Q: What surface of the target does the binder cover?

A: A patch of strands and neighbouring loops on a carboxypeptidase-like regulatory domain-containing protein from Paraflavitalea. The binder is a nanobody that meets it with all three CDR loops and part of its framework. Every structure and outcome here is a prediction, with no binding measurements behind it.

Q: These are the starting sequences, each numbered sequentially, without an antibody numbering scheme.

Target: MIRKHALLLLMTVGILQLSWKAVTREERNSTTQQRRSQRTITGTILAAGESTPIEGVSVAVKGTKTVSGTQADGIYYIPVTEKDSILVFSHCDFDTLEVKLTAASEYNISLSRKKNQ

Binder: EVQLQESGGGLVQAGGSLRLSCAASGRTSGIFAMGWFRQAPGKEREFVAEIELSTGYTYYADSVKGRFTISRDNAKNTVYLQMNSLKPEDTAVYYCAAIDLSGGVKKYWGQGTQVTVSS

This is the structural model for those sequences.
């Protein structure tokens, strides 16, 4: 009666191999899709007309909690996804600027100083 | 290196017009913005106008808004300053500037062109 037990064993091994391949493919595809949808935007933020870097500019992805900022060199780095379309640049001494994202990964920005009234 | 060549300066009566040109040559691929500054005798160099080359966005000093217009021709790596309704206080040496971001913030200057506005 060995034929029945051997058939069961072969069927269970085949099922386990298929489950392993399916799990591996789904995990890989999900990870790959998530990585391809994220990228880092970088750039330098200058005071218009002065050509000097601006420290402490808030850089935000509109409609999200994602925020970054500039250091003394005026450079920022901010992660975005393919669904993110607008960066907001703000500073207490400068007018706020919104920039629509395209396929580029570098956005160099000039901000205008607020006028005293 | 970036080289800037200005032209178009001269003597003009008050209320008149001049058009300045600035052509960039050399390693121009890293230039973010180009513009104009001016320096009157005994004064510090002051900002006049700037244009971002990729976006076309422009910036002006308050003293020239509505009278001066900066424009670009990216195919020629050239910017222009159309100066209208000129006043004696516009008398200065006008310098072209280029702002290069390829290795940090670097600024390049032309030799300057004299603009004299007589009353």
């Amino acid at each position: 009666m060995i034929r029945k037990h051997a058939l069961l064993l072969l069927m269970t091994v085949g099922i386990l191999q298929l489950s392993w391949k399916a799990v591996t493919r789904e995990e890989r595809n999900s990870t790959t899709q998530q990585r391809r949808s994220q990228r880092t935007i970088t750039g330098t933020i200058l005071a218009a007309g002065e050509s000097t870097p601006i420290e402490g500019v808030s850089v935000a992805v509109k409609g999200t909690k994602t925020v970054s900022g500039t250091q003394a060199d005026g450079i920022y780095y901010i992660p975005v996804t393919e669904k993110d379309s607008i960066l907001v640049f703000s500073h207490c001494d400068f007018d706020t600027l919104e920039v629509k994202l395209t396929a580029a990964s570098e956005y160099n920005i000039s901000l205008s100083r607020k006028k005293n009234q | 290196e970036v080289q800037l060549q200005e032209s178009g300066g001269g003597l003009v009566q008050a209320g008149g017009s001049l058009r300045l040109s600035c052509a960039a040559s050399g390693r121009t691929s890293g230039i973010f913005a180009m513009g104009w500054f001016r320096q009157a005798p005994g004064k510090e160099r002051e900002f006049v106008a700037e244009i971002e080359l990729s976006t076309g966005y422009t910036y002006y000093a308050d003293s020239v808004k509505g009278r001066f217009t900066i424009s670009r021709d990216n195919a020629k790596n050239t910017v222009y300053l159309q100066m209208n309704s000129l006043k004696p206080e516009d008398t200065a040496v006008y310098y072209c500037a280029a702002i290069d971001l390829s290795g940090g913030v670097k600024k390049y200057w032309g030799q300057g062109t004299q603009v004299t506005v007589s009353s």

The parent sequence is the best design at any given step, and edits always name binder residues. Should E52N+Y59F+I99V be carried forward?

A: Yes, it is predicted to boost binding and becomes the parent sequence. In CDR2, N52 keeps the glutamate's hydrogen bond to target S110 and adds one to the backbone of target N108. F59 loses the tyrosine's backbone bond to S110 but still lies against that residue and target A48. In CDR3, V99 rests on target S51 as isoleucine does. Binder E50 also gains a bond to S110, while binder T55 and Y57 meet target V99 and L97. No single edit can take the credit.

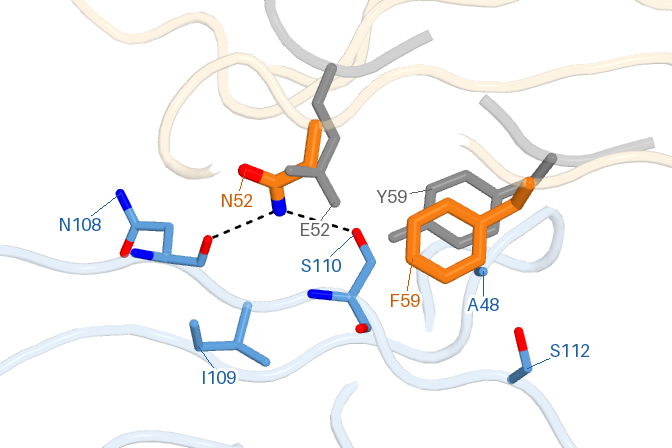
Y59F and E52N near target A48, N108 and S110, with old side chains gray, new ones orange and target residues blue. Each close-up shows one of several predicted models, with close polar atoms joined by dashes; the discussion ignores those that don't recur across predictions.

Q: How does F32W+E50Q+K107T affect the favourability of binding?

A: The predicted favourability drops sharply, and no reliable complex emerges. In the parent sequence, CDR1's F32 sits against target L46, N108, I109 and S110, while CDR2's E50 bonds to target S110 and the G49 backbone. CDR3's K107 only grazes the target. Extra bulk at 32 or lost charge at 50 could be responsible.

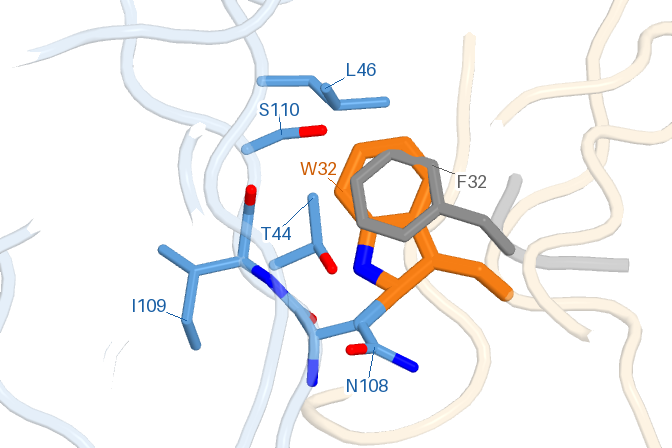
F32W beside target L46, N108, I109 and S110.

Q: Does F32Y outperform the parent sequence?

A: No, predicted performance is on par, so F32 stays. Tyrosine keeps target L46 and N108, loses I109, and touches S110 through a hydrogen bond instead of packing. The trade appears even.

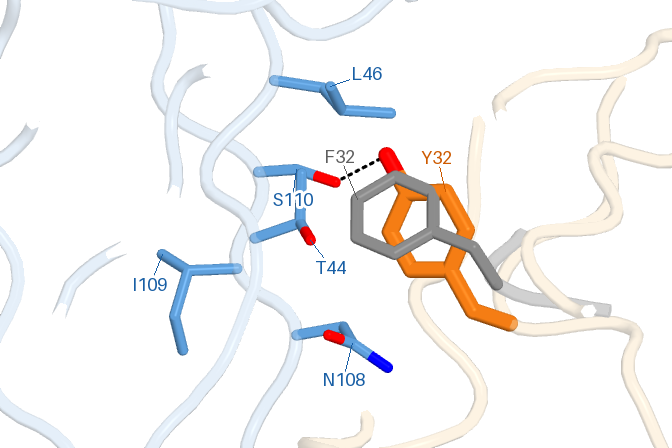
F32Y with target L46, N108 and S110.

Q: Is the binder worse after Y57F?

A: No, it is expected to bind about the same, and the edit is set aside. This CDR2 ring still leans on target L97 but loses its bond to the target E98 backbone, while binder F59 picks up target S112. The hydroxyl seems dispensable.

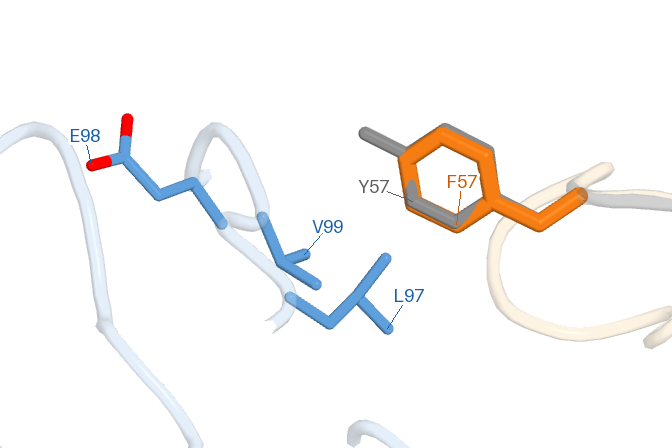
Y57F next to target L97, E98 and V99.

Q: Should N52W be kept?

A: No, it is predicted to undermine binding severely, leaving no dependable placement. Asparagine bonds to both target S110 and the N108 backbone, and a bulky indole probably cannot fit there and reproduce that pair.

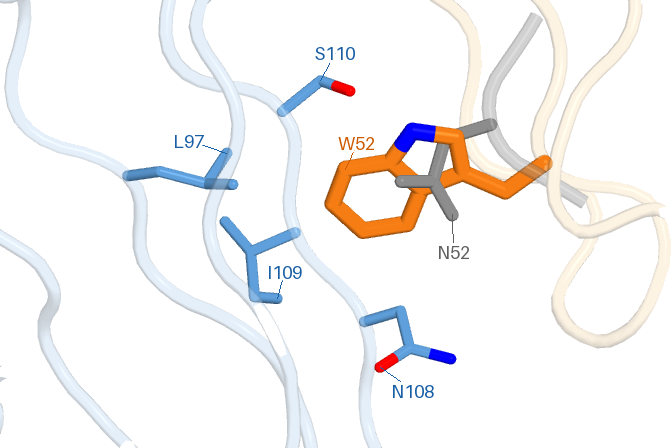
N52W near target N108, I109 and S110.

Q: What does E50A do to the favourability of binding?

A: It falls steeply in the prediction, and the binding mode becomes uncertain. Alanine's methyl cannot replace the glutamate's bonds to target G49 and S110. Since this edit comes alone, it suggests that binder E50 is an anchor.

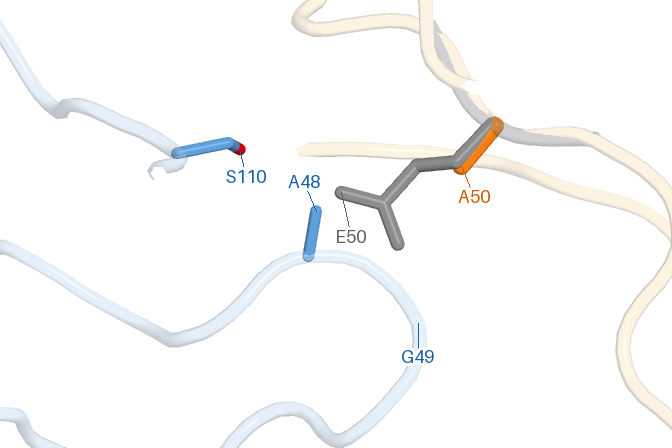
E50A laid onto the earlier design's pose, with target A48, G49 and S110.

Q: Does S54A beat the parent sequence?

A: No, it is predicted to underperform. This CDR2 serine touches target N108 and bonds to its backbone, whereas alanine makes no lasting contact. Binder N52 also loses its bond to target S110, so the cost may come partly from disturbing a neighbour.

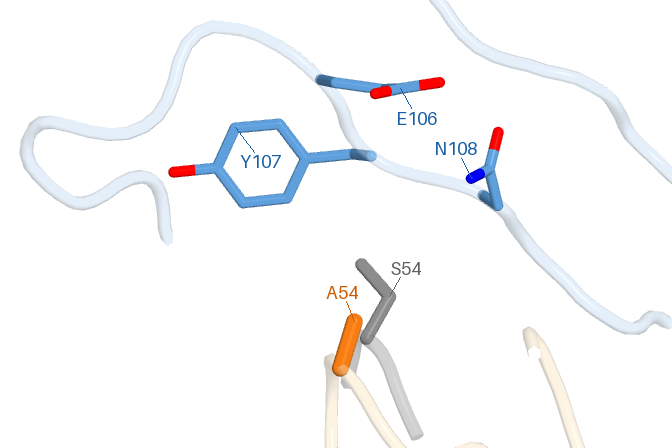
S54A beside target E106, Y107 and N108.

Q: Is the binder worse with F32G+N52I+L101F?

A: Yes, predicted binding is far worse, with no settled complex. Glycine removes the ring lying on target L46, isoleucine cannot make N52's side-chain hydrogen bonds, and phenylalanine enlarges a CDR3 residue resting on target T44 and N108. Any of these could contribute.

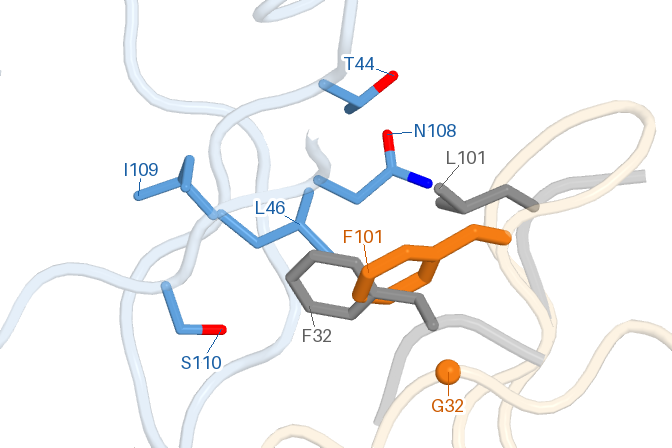
L101F and F32G around target T44, L46 and N108.

Q: Should F32M+Y57E+K107M go forward?

A: No, it is expected to weaken binding greatly, and no trustworthy pose remains. The edits remove the aromatic rings facing target L46 and L97, along with a positive charge near target E50. The old contacts do not reveal which loss matters.

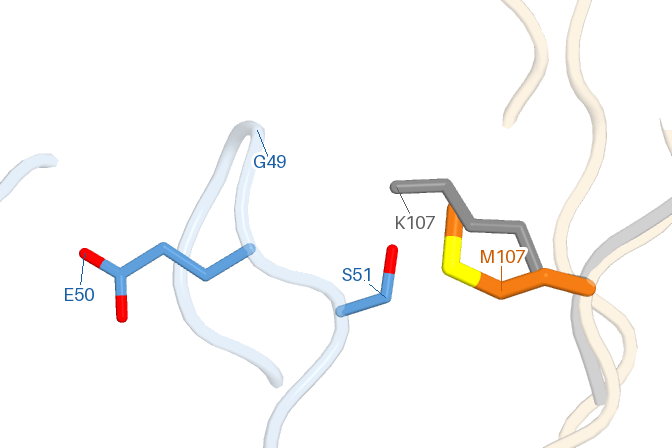
K107M laid onto the earlier design's pose, near target G49, E50 and S51.

Q: How does the favourability of binding respond to E50R?

A: The computed favourability plunges, without a credible docking arrangement. Arginine is longer, oppositely charged and a hydrogen-bond donor where glutamate is an acceptor. Taken with the alanine result, this suggests that the site by target G49 suits the carboxylate in particular.

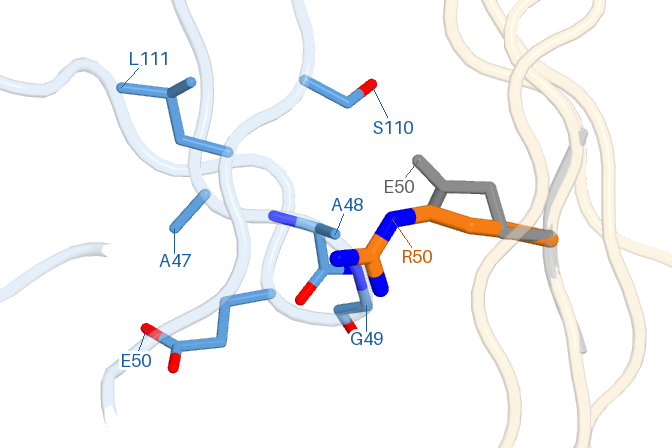
E50R laid onto the earlier design's pose, with target A48, G49, E50 and S110.

Q: Does S54R outperform the parent sequence?

A: No, the two are predicted to be level, so serine stays. Arginine leaves target N108 to bond with the target E106 backbone and lie against target Y107. Binder N52 loses target S110 and binder T55 loses target V99, but binder K107 gains bonds to target G49 and S51. Gains and losses plausibly cancel.

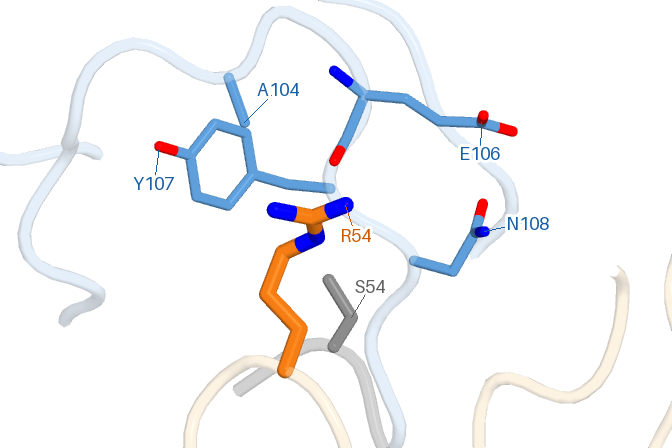
S54R with target E106, Y107 and N108.

Q: Is the binder worse after V99T?

A: No, it is predicted to bind better, and this becomes the parent sequence. Threonine has nearly valine's shape, so it keeps the packing on target S51 while adding a hydrogen bond to it. Giving that serine a polar partner likely explains the gain.

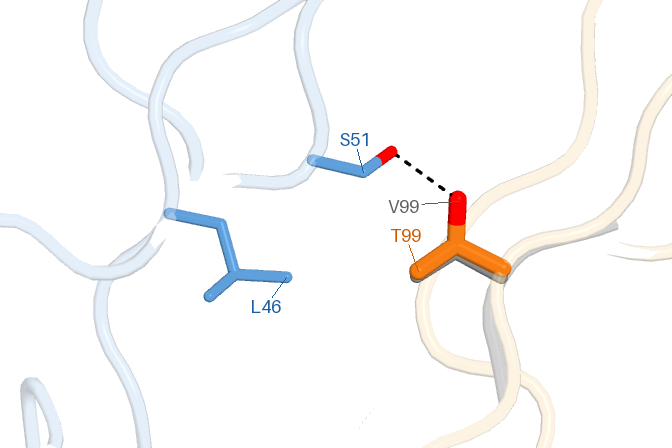
V99T beside target L46 and S51.

Q: Should S54I be adopted?

A: No, it is predicted to damage binding badly. Isoleucine touches target Y107 but gives up serine's hold on N108, and binder F32 and N52 both lose target S110. New contacts from binder F37 to target G49 and binder Y57 to target E98 apparently fail to compensate. Unlike arginine, isoleucine offers no replacement hydrogen bond.

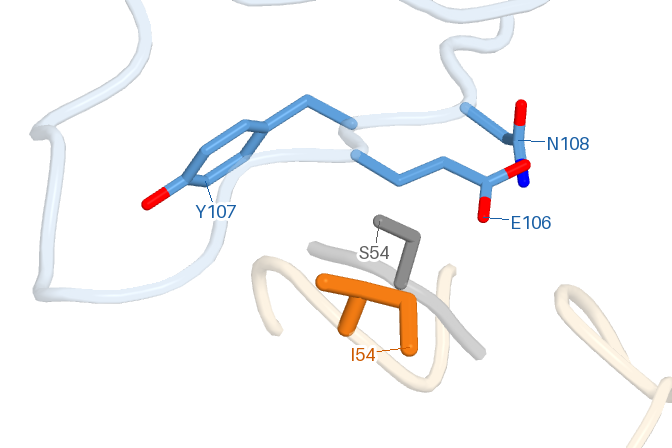
S54I near target E106, Y107 and N108.

Q: What happens to the favourability of binding with E50V+N52L+T99L?

A: The modelled favourability collapses, and the binder has no convincing placement. Hydrocarbon side chains replace polar ones that bond to target G49, S110, N108 and S51. Losing those bonds together is a likely cause, though the shares are unknown.

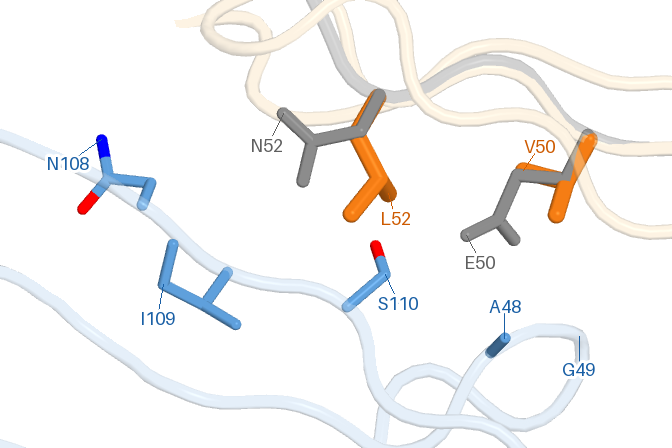
E50V and N52L laid onto the earlier design's pose, with target G49, N108 and S110.

Q: Does F32N do better than the parent sequence?

A: No, it is predicted to be comparable and is not kept. Of phenylalanine's partners, asparagine retains only target N108. Binder L101 loses target T44, while binder F37 gains target G49. The contacts do not explain why this costs so little, but a ring at 32 appears unnecessary.

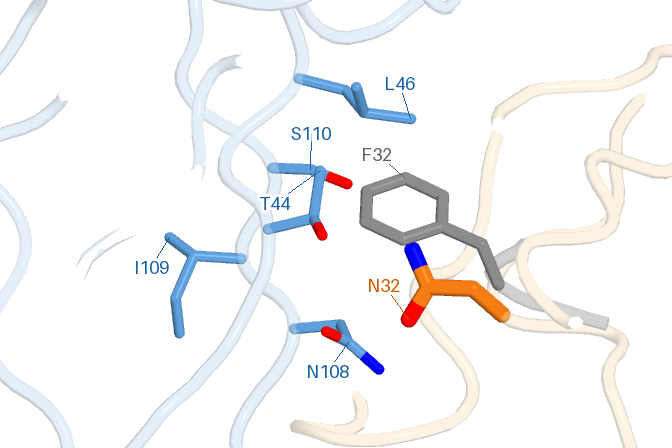
F32N with target L46, N108, I109 and S110.

Q: Is the binder worse after N52S+S54L+Y57F?

A: Yes, much worse in the prediction. S52 only brushes target S110, and L54 shifts to target Y107, so both bonds to the target N108 backbone vanish. F57 keeps target L97 but not E98, and binder T55 and L101 lose their packing. Since Y57F alone is neutral in an earlier parent sequence, suspicion falls on the other two edits.

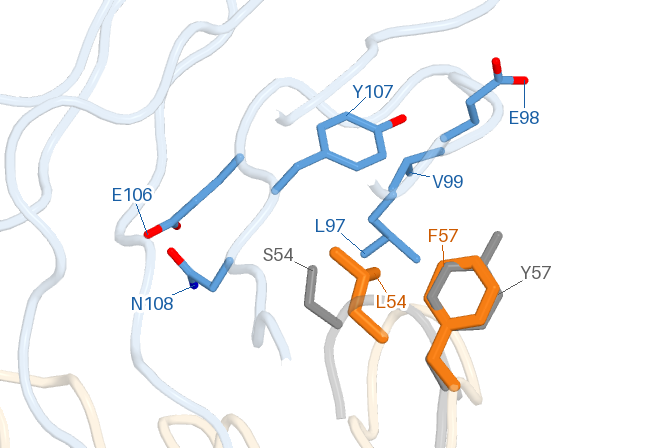
Y57F and S54L near target L97, E98, Y107 and N108.

Q: Should L101I be carried forward?

A: Yes, it is expected to strengthen binding and gives the new parent sequence. Yet leucine rests against target T44 and N108, while isoleucine only skims those two and L46. The contacts do not account for the gain.

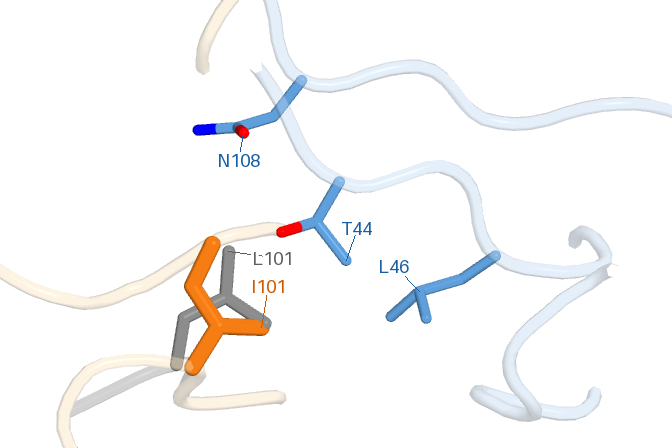
L101I beside target T44, L46 and N108.

Q: How does F32L+S54G+Y57D affect the favourability of binding?

A: The predicted favourability rises, and all three edits join the parent sequence. L32 keeps target L46 and N108 but drops I109 and S110, G54 has no steady contact, and D57 hardly reaches target L97. Binder E50 loses its bond to target S110, and binder T55 loses target V99. In return, binder I101 settles onto target T44 and N108, and binder F59 reaches target S112. Smaller side chains may let the binder seat differently, but no edit is isolated.

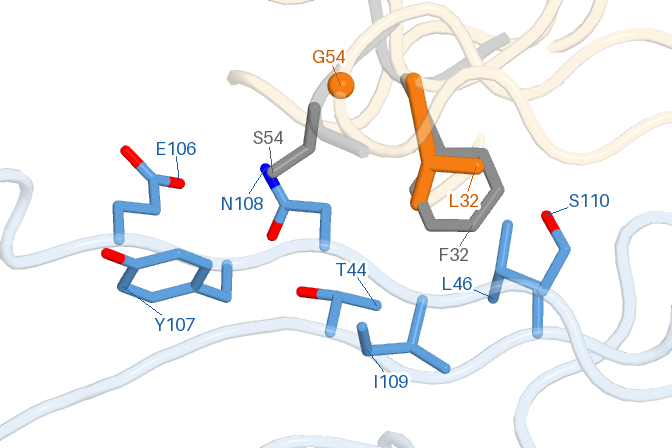
F32L and S54G around target L46, Y107, N108 and S110.

Q: Does E50L+D57Q+F59N outperform the parent sequence?

A: No, it is predicted to fall far short, with no reliable bound arrangement. Leucine cannot make E50's bond to the target G49 backbone, and asparagine removes the ring covering target A48, S110 and S112. D57 has little contact to lose. The other edits at 50 make E50L a suspect, without clearing its companions.

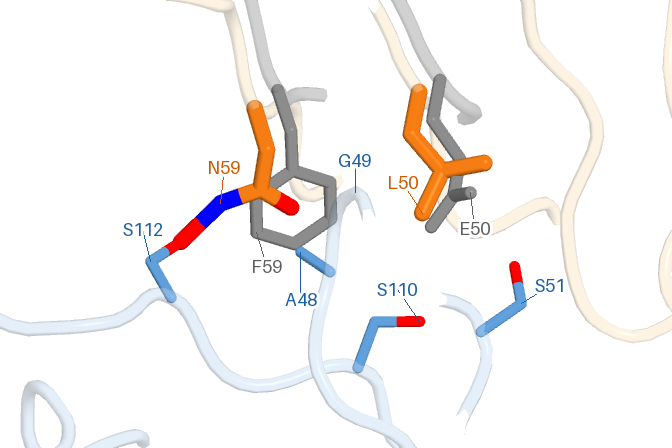
F59N and E50L with target A48, G49, S110 and S112.

Q: Which design is best overall?

A: The one carrying F32L+E52N+S54G+Y57D+Y59F+I99T+L101I relative to the start. It is predicted to bind far better than the starting design, and its modelled interface is a confident one.

Final binder: EVQLQESGGGLVQAGGSLRLSCAASGRTSGILAMGWFRQAPGKEREFVAEINLGTGDTFYADSVKGRFTISRDNAKNTVYLQMNSLKPEDTAVYYCAATDISGGVKKYWGQGTQVTVSS

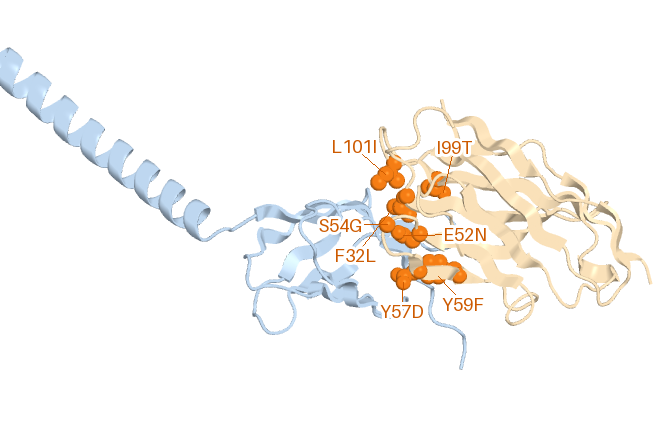
The whole final complex, with the target pale blue, the binder pale orange and side chains that differ from the start as orange spheres.

Q: What does this target want from a binder?

A: The predictions favor well-placed polar side chains surrounded by moderate hydrophobic packing. Binder E50 bonds to the target G49 backbone, N52 to target N108 and S110, and T99 to target S51, which binder K107 also bonds to in the final model. Around them, binder F59 covers target A48, S110 and S112, while binder L32, I101 and V105 cover the patch formed by target T44, L46 and N108. From the framework, F47 rests on target G49 and D62 forms a salt bridge with target K115, although binder K65 puts a like charge nearby.

Binder position 32 accepts varied side chains, and 57 can do without its hydroxyl or, alongside other edits, its ring. Position 54 depends on context: serine and arginine are comparable, and glycine works within the final combination, but alanine and especially isoleucine cost predicted binding. Above all, the predictions argue against replacing binder E50 or putting a bulky or hydrophobic residue in place of N52.